Fitting a helical minibinder to a TfoX domain

A loop tyrosine is the landmark of this site on a bacterial TfoX N-terminal domain-containing protein. Around it lie methionines, a phenylalanine and a second loop rich in lysine. Our binder is a helical miniprotein of 82 residues.

The target sequence: MIDPDRIARYERLVASNSNFELKGKNMLFTSVNGYMFSQLNKAGELGIRLSKEDGEEFIKTYQSSLFKSYGAVMRGYVVLPDSMLDNTALAAKFLQKSYEFVLSLPPK

The starting binder: SIEERFEARGEALLIRPFELDDAFSKAKTRAAKERVTEAARELLAQHQQVLKEQKENGVNPSGMKKSIRAAKELIAIFEANL

Predicted structure:
Amino acid sequence: MIDPDRIARYERLVASNSNFELKGKNMLFTSVNGYMFSQLNKAGELGIRLSKEDGEEFIKTYQSSLFKSYGAVMRGYVVLPDSMLDNTALAAKFLQKSYEFVLSLPPK
Amino acid sequence: SIEERFEARGEALLIRPFELDDAFSKAKTRAAKERVTEAARELLAQHQQVLKEQKENGVNPSGMKKSIRAAKELIAIFEANL
């Protein structure tokens, strides 16, 4: 069971922008046009999808890492650090960047 | 490489359970919930086929084993809520 506090923080983050829609019940995520761009894994870590370049820069800048979900590295996803979850404005900025990245992909 | 191909297949199979969970949560009839549950059982079979192929090709199966456990848990939740 994912930590309820982490679920509540994710819910609040997603609610911060009307472009974001929280989906799922037991496995929480966001998506647009058929592309997932964020999720909580079983450990309660938040993964966000970025371009390769932005993801590599994010990892370096915030000392983050590649995101794993249920035992698999999810290519293009980086862990949004716990310290950033405490800074909702910064977290929302990167979730918006993730949303914009997947909107740039060919429609599914 | 063979490992990259299995990683790509595993990633695709990871996203689908989230979509099915969402679909189940939004389903308004028992029949719709049953259709989602059947799709989840089909997805589990796909995970199990990938695991079999990983073992045959010497690819580390630990991630797929975790994904299979998660899929089984999700199916159990669906079945309890039909």

Every structure and every change in binding described here is computed, with nothing measured.

The binder's first helix runs across the site, and its third helix lies against the target's Tyr70, Met27 and Asn26. Each design adds a mutation to the template, meaning the best binder so far, and is compared with it.

Binding under Glu73Asn is predicted to be preserved. The binder's Glu73, on the third helix, forms a salt bridge with the target's Lys42, while the shorter, neutral asparagine makes no lasting contact. The bridge seems to be worth little, as is common for charge pairs that compete with water. The template is unchanged.

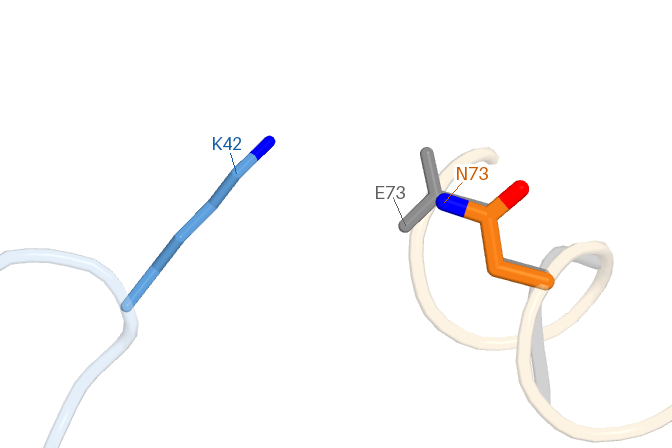
Glu73Asn beside the target's Lys42, with the old side chain in gray, the new one in orange and target residues in blue. The close-ups each come from a single predicted structure, whose polar contacts are dashed; some don't hold up in repeat predictions, and the text doesn't count them.

Introducing Glu19Ser into the first helix sharply lowers predicted affinity. The glutamate only grazes the target's Phe29 and Gly34, and serine keeps neither contact. The whole binder also shifts, and its Ile15 comes away from the target's Met36. Such faint original contacts do not explain so large a loss, though the shift may contribute. Glu19 stays.

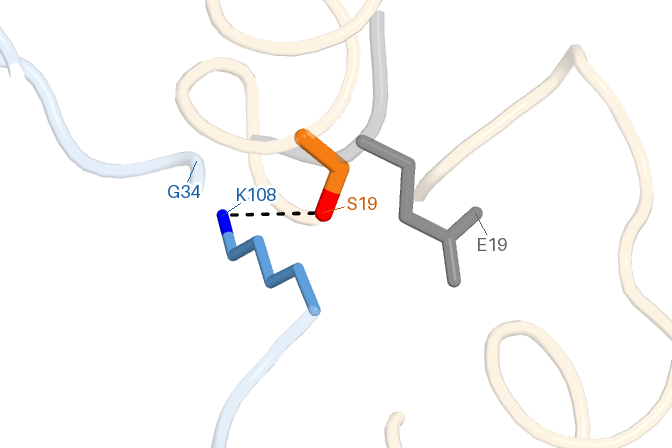
Glu19Ser, with the old binder laid onto the new pose, showing the target's Gly34 and Lys108.

With Phe18Ser, predicted binding goes down steeply. The binder's Phe18 sits midway along the first helix, its ring nestled among the target's Met27, Leu28, Phe29, Met36, Gln39 and Tyr70. With serine there, the binder cannot be placed reliably at all. A small hydroxyl side chain would presumably leave this mostly greasy pocket empty, and the template keeps its ring.

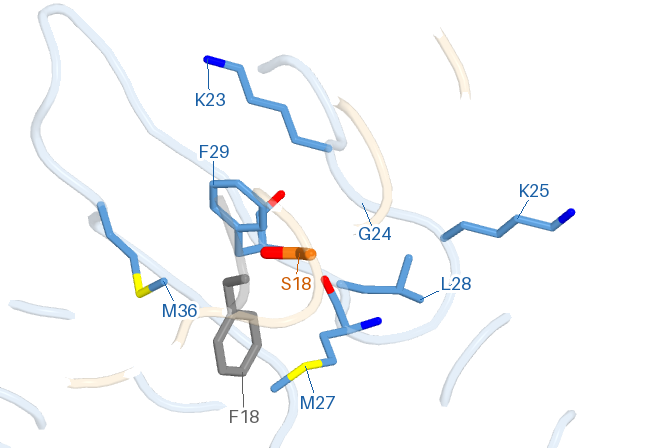
Phe18Ser laid onto the earlier pose, with target residues including Met27, Leu28, Phe29 and Met36.

If the binder undergoes Asp22Arg, its complex is expected to form far less readily. Asp22, a helical turn beyond Phe18, rests against the target's Lys23, Gly24 and Phe29 and hydrogen bonds to the Gly24 backbone. Arginine touches the same residues but loses that bond and brings a positive charge close to Lys23. It also pairs with the target's Glu21, while the binder's Lys26 loses its own salt bridge to that residue. The new pairing apparently cannot repay these costs, so Asp22 remains.

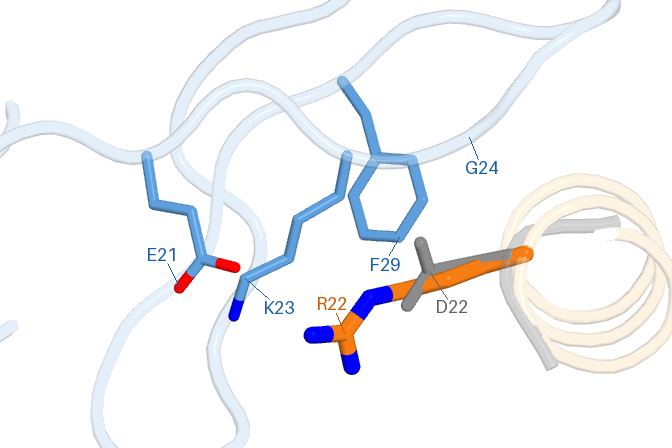
Asp22Arg among the target's Glu21, Lys23, Gly24 and Phe29.

Modelled binding under Ser25Thr is about the same. Near the end of the first helix, serine just brushes the target's Lys25, and threonine, with its extra methyl group, makes fuller contact. That bit of added surface seems to count for little, and the mutation is not carried forward.

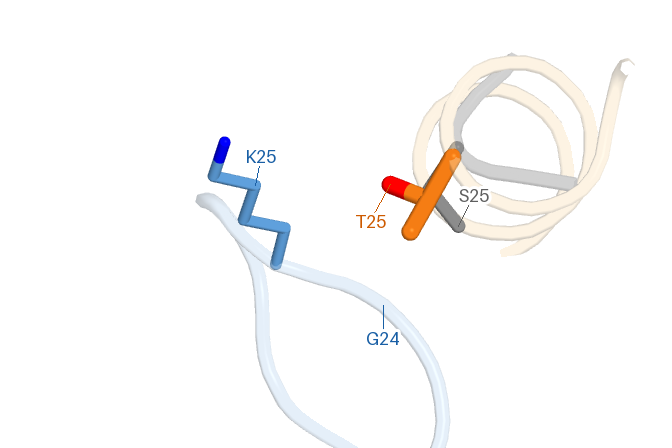
Ser25Thr next to the target's Gly24 and Lys25.

Introducing Phe18Thr greatly lowers the binder's predicted affinity. As with serine, no trustworthy binding position emerges. Threonine offers a little more carbon, but probably far too little to span the pocket from the target's Met27 to its Tyr70 as the ring does. Phe18 is retained.

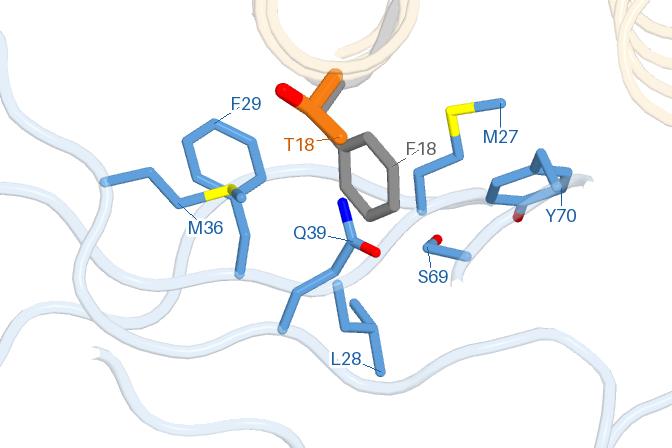
Phe18Thr with target residues including Met27, Phe29, Met36 and Tyr70.

With Lys26Arg, predicted binding stays put. Both side chains reach from the end of the binder's first helix to form a salt bridge with the target's Glu21. Either long, positive residue appears to serve, and the template keeps lysine.

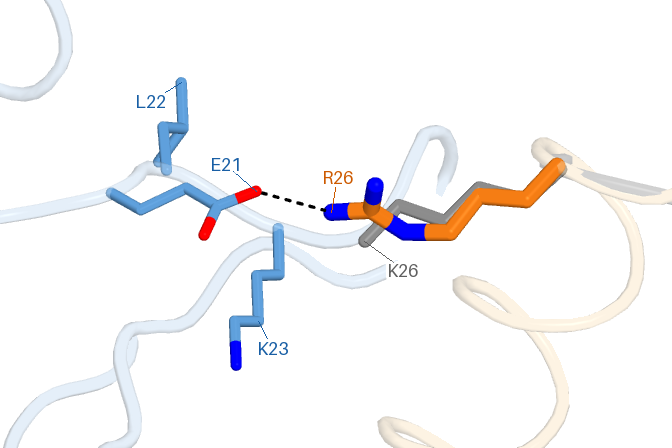
Lys26Arg near the target's Glu21, Leu22 and Lys23.

If the binder undergoes Phe18Lys, the complex should form much less readily, according to the prediction. Once again, where the binder sits becomes uncertain. Lysine has length, but it lacks a flat face and would carry a charge in among the target's methionines and aromatics. Together with serine and threonine, this suggests that the pocket needs nonpolar bulk. The mutation is dropped.

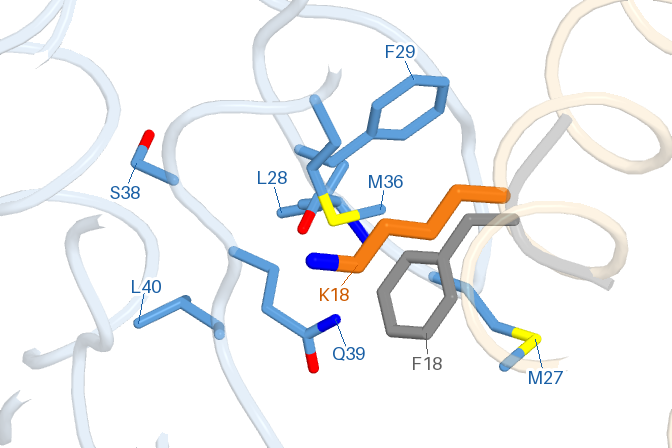
Phe18Lys laid onto the earlier pose, with target residues including Met27, Phe29, Met36 and Gln39.

Binding under Ser67Gln is predicted to improve. Serine, on the binder's third helix, lightly touches the target's Tyr70, and the longer glutamine skims both Tyr70 and Ala72. The extra reach may help the helix settle against this loop, although contacts this light are only a partial explanation. This design becomes the template.

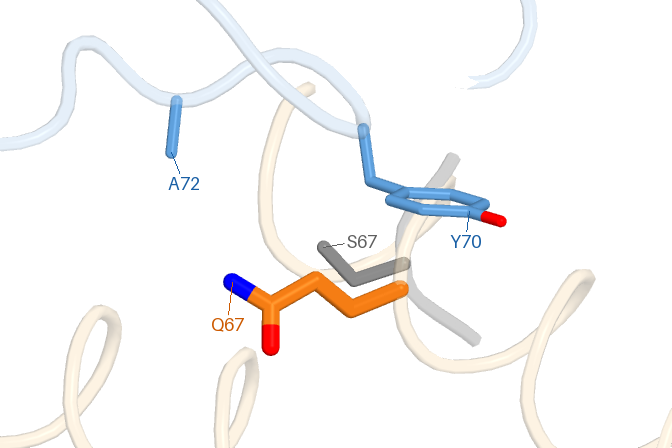
Ser67Gln beside the target's Tyr70 and Ala72.

Introducing Ala31Glu leaves predicted affinity where it was. The position is on the binder's second helix, where neither alanine nor glutamate makes a persistent contact with the target. The added charge likely has little to act on, and the template carries on with Gln67 as its only mutation.

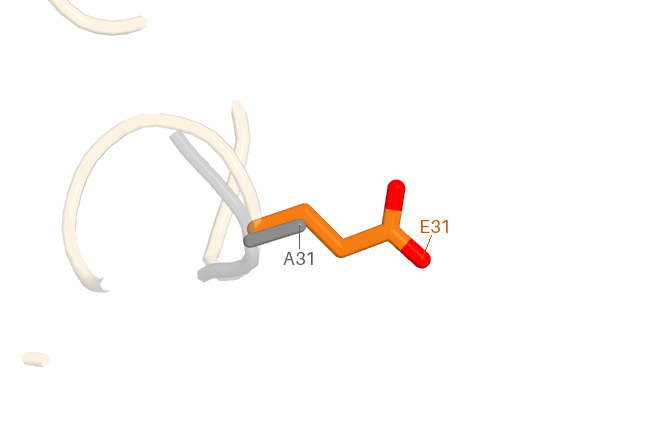
Ala31Glu, with no target residue close enough to be drawn.

With Glu11Gln, computed binding holds steady. In the template, Glu11 on the first helix forms a salt bridge with the target's Arg75. Glutamine gives up the charge pair, but hydrogen bonds to the backbone of the target's Val73 and Arg75 and lies against Met74 and Arg75. Nearby, the binder's Leu14 trades the target's Ser69 and Met74 for Ala72. It looks like an even exchange, and Glu11 stays.

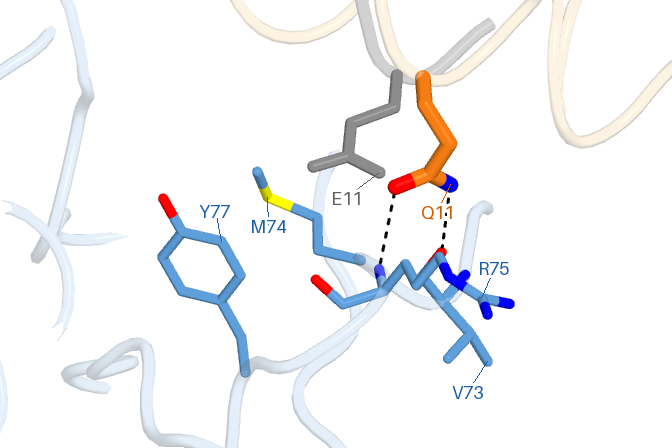
Glu11Gln with the target's Val73, Met74, Arg75 and Tyr77.

If the binder undergoes Glu73Leu, its complex is expected to form about as readily. The salt bridge to the target's Lys42 disappears again, and leucine finds no regular partner in its place. With both a polar and a greasy replacement tolerated, the bridge looks dispensable. There is no gain to carry forward.

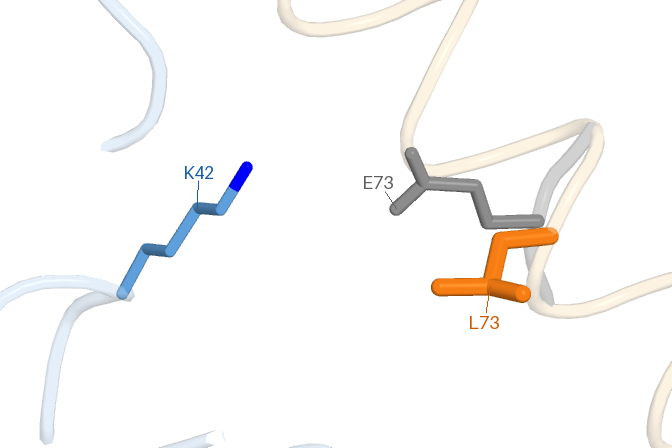
Glu73Leu beside the target's Lys42.

Predicted binding under Ala70Ser is preserved. The binder's Ala70, on the third helix, sits against the target's Tyr70, and serine does the same. The two are close in size, which probably matters more here than the added hydroxyl. The template keeps alanine.

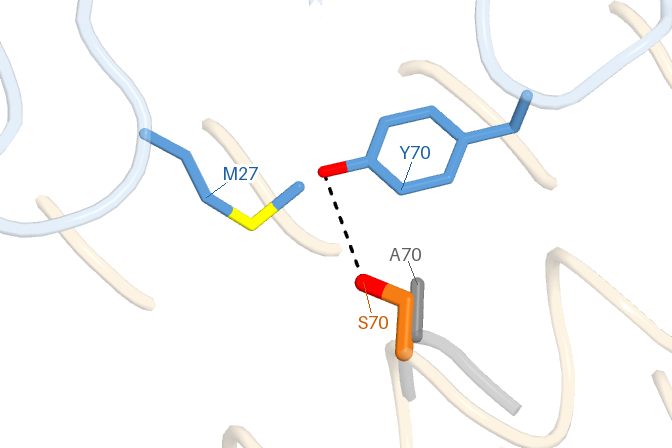
Ala70Ser with the target's Met27 and Tyr70.

Introducing Asp22Thr lowers modelled affinity by a wide margin. Threonine keeps the hydrogen bond to the backbone of the target's Gly24, but loses aspartate's snug fit against Lys23, Gly24 and Phe29. The salt bridge from the binder's Lys26 to the target's Glu21 breaks too, just as it did with arginine. The hydrogen bond alone is evidently not enough. Both replacements remove a negative charge, which may suit the neighboring target lysine and help hold the binder's Lys26 in place. Asp22 is kept.

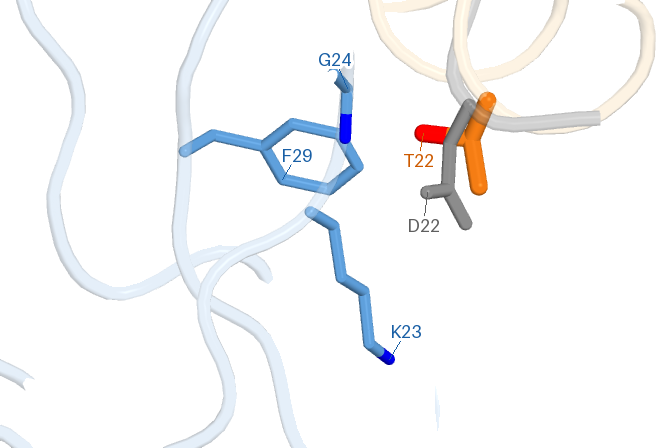
Asp22Thr against the target's Lys23, Gly24 and Phe29.

With Pro17Met, predicted binding goes up. Both residues lean on the target's Met27 from the first helix, right beside the binder's Phe18. Methionine offers a longer, flexible nonpolar side chain and restores the backbone NH that proline lacks, so it may improve the fit, the helix or both.

Contacts also rearrange elsewhere. The binder's Glu7 now reaches the target's Val73, its Leu14 moves from the target's Met74 to Ala72, and its Lys66 moves from the target's Tyr70 to Gly71. The binder's Asp21 also eases away from the side of the target's Lys25. No single contact clearly accounts for the gain. Met17 joins Gln67 in the template.

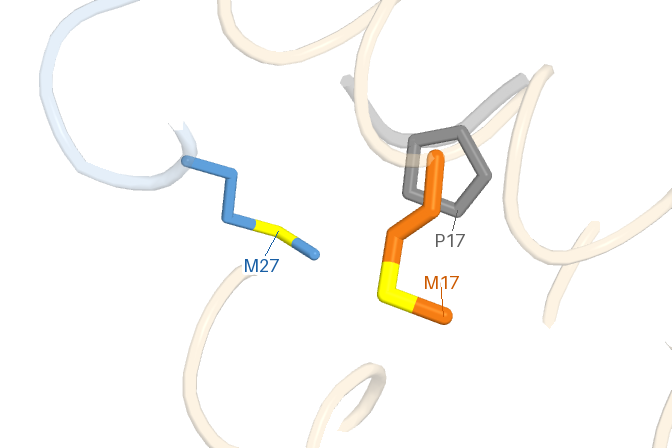
Pro17Met beside the target's Met27.

If the binder undergoes Glu7Tyr, the complex is predicted to form just as readily. Near the start of the first helix, glutamate and tyrosine both rest on the target's Val73. The ring finds no further partner at this edge of the site, which may be why it adds nothing. The template stands.

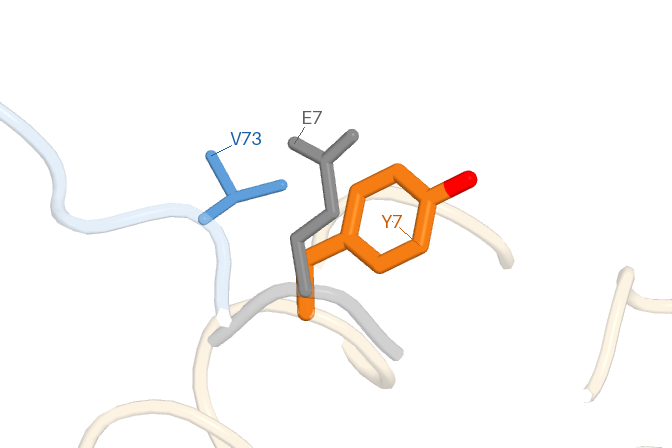
Glu7Tyr beside the target's Val73.

The best design overall is Pro17Met/Ser67Gln, which is predicted to bind far better than the starting binder and has a confidently modelled interface. In this complex, the binder's Gln67 lies against the target's Ala72 and forms a backbone-to-backbone hydrogen bond with Tyr70.

The final binder: SIEERFEARGEALLIRMFELDDAFSKAKTRAAKERVTEAARELLAQHQQVLKEQKENGVNPSGMKKQIRAAKELIAIFEANL

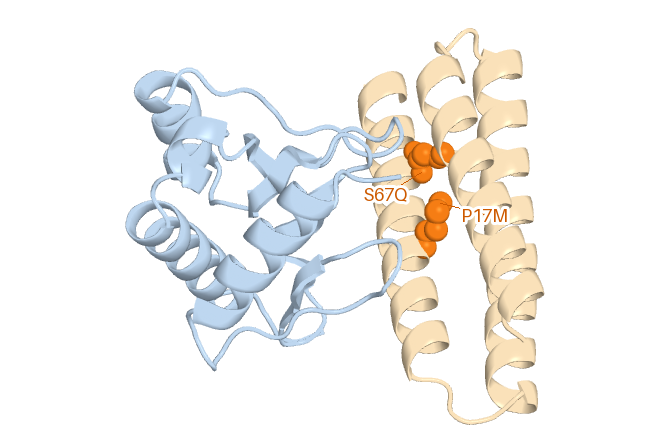
The whole final complex, with the target in pale blue, the binder in pale orange and the side chains that differ from the start as orange spheres.

What the predictions favor against this target is a helix anchored by a large nonpolar ring at binder position 18, filling the pocket around the target's Met27, Phe29, Met36 and Tyr70. They favor aspartate at binder position 22, against the target's Lys23 and Gly24, and glutamate over serine at 19, for reasons that are less clear. Methionine is preferred to proline at binder position 17, and glutamine to serine at 67.

The binder's Leu14, Ile15 and Leu74 add nonpolar contact, and its Asp21 hydrogen bonds to the backbone of the target's Lys25, Asn26 and Met27, though none of these binder residues was varied. There is more freedom at binder positions 7, 11, 25, 31 and 73, while lysine or arginine serves at 26 and alanine or serine at 70. The things to avoid, by these predictions, are small polar or charged residues at position 18, arginine or threonine at 22, and serine at 19.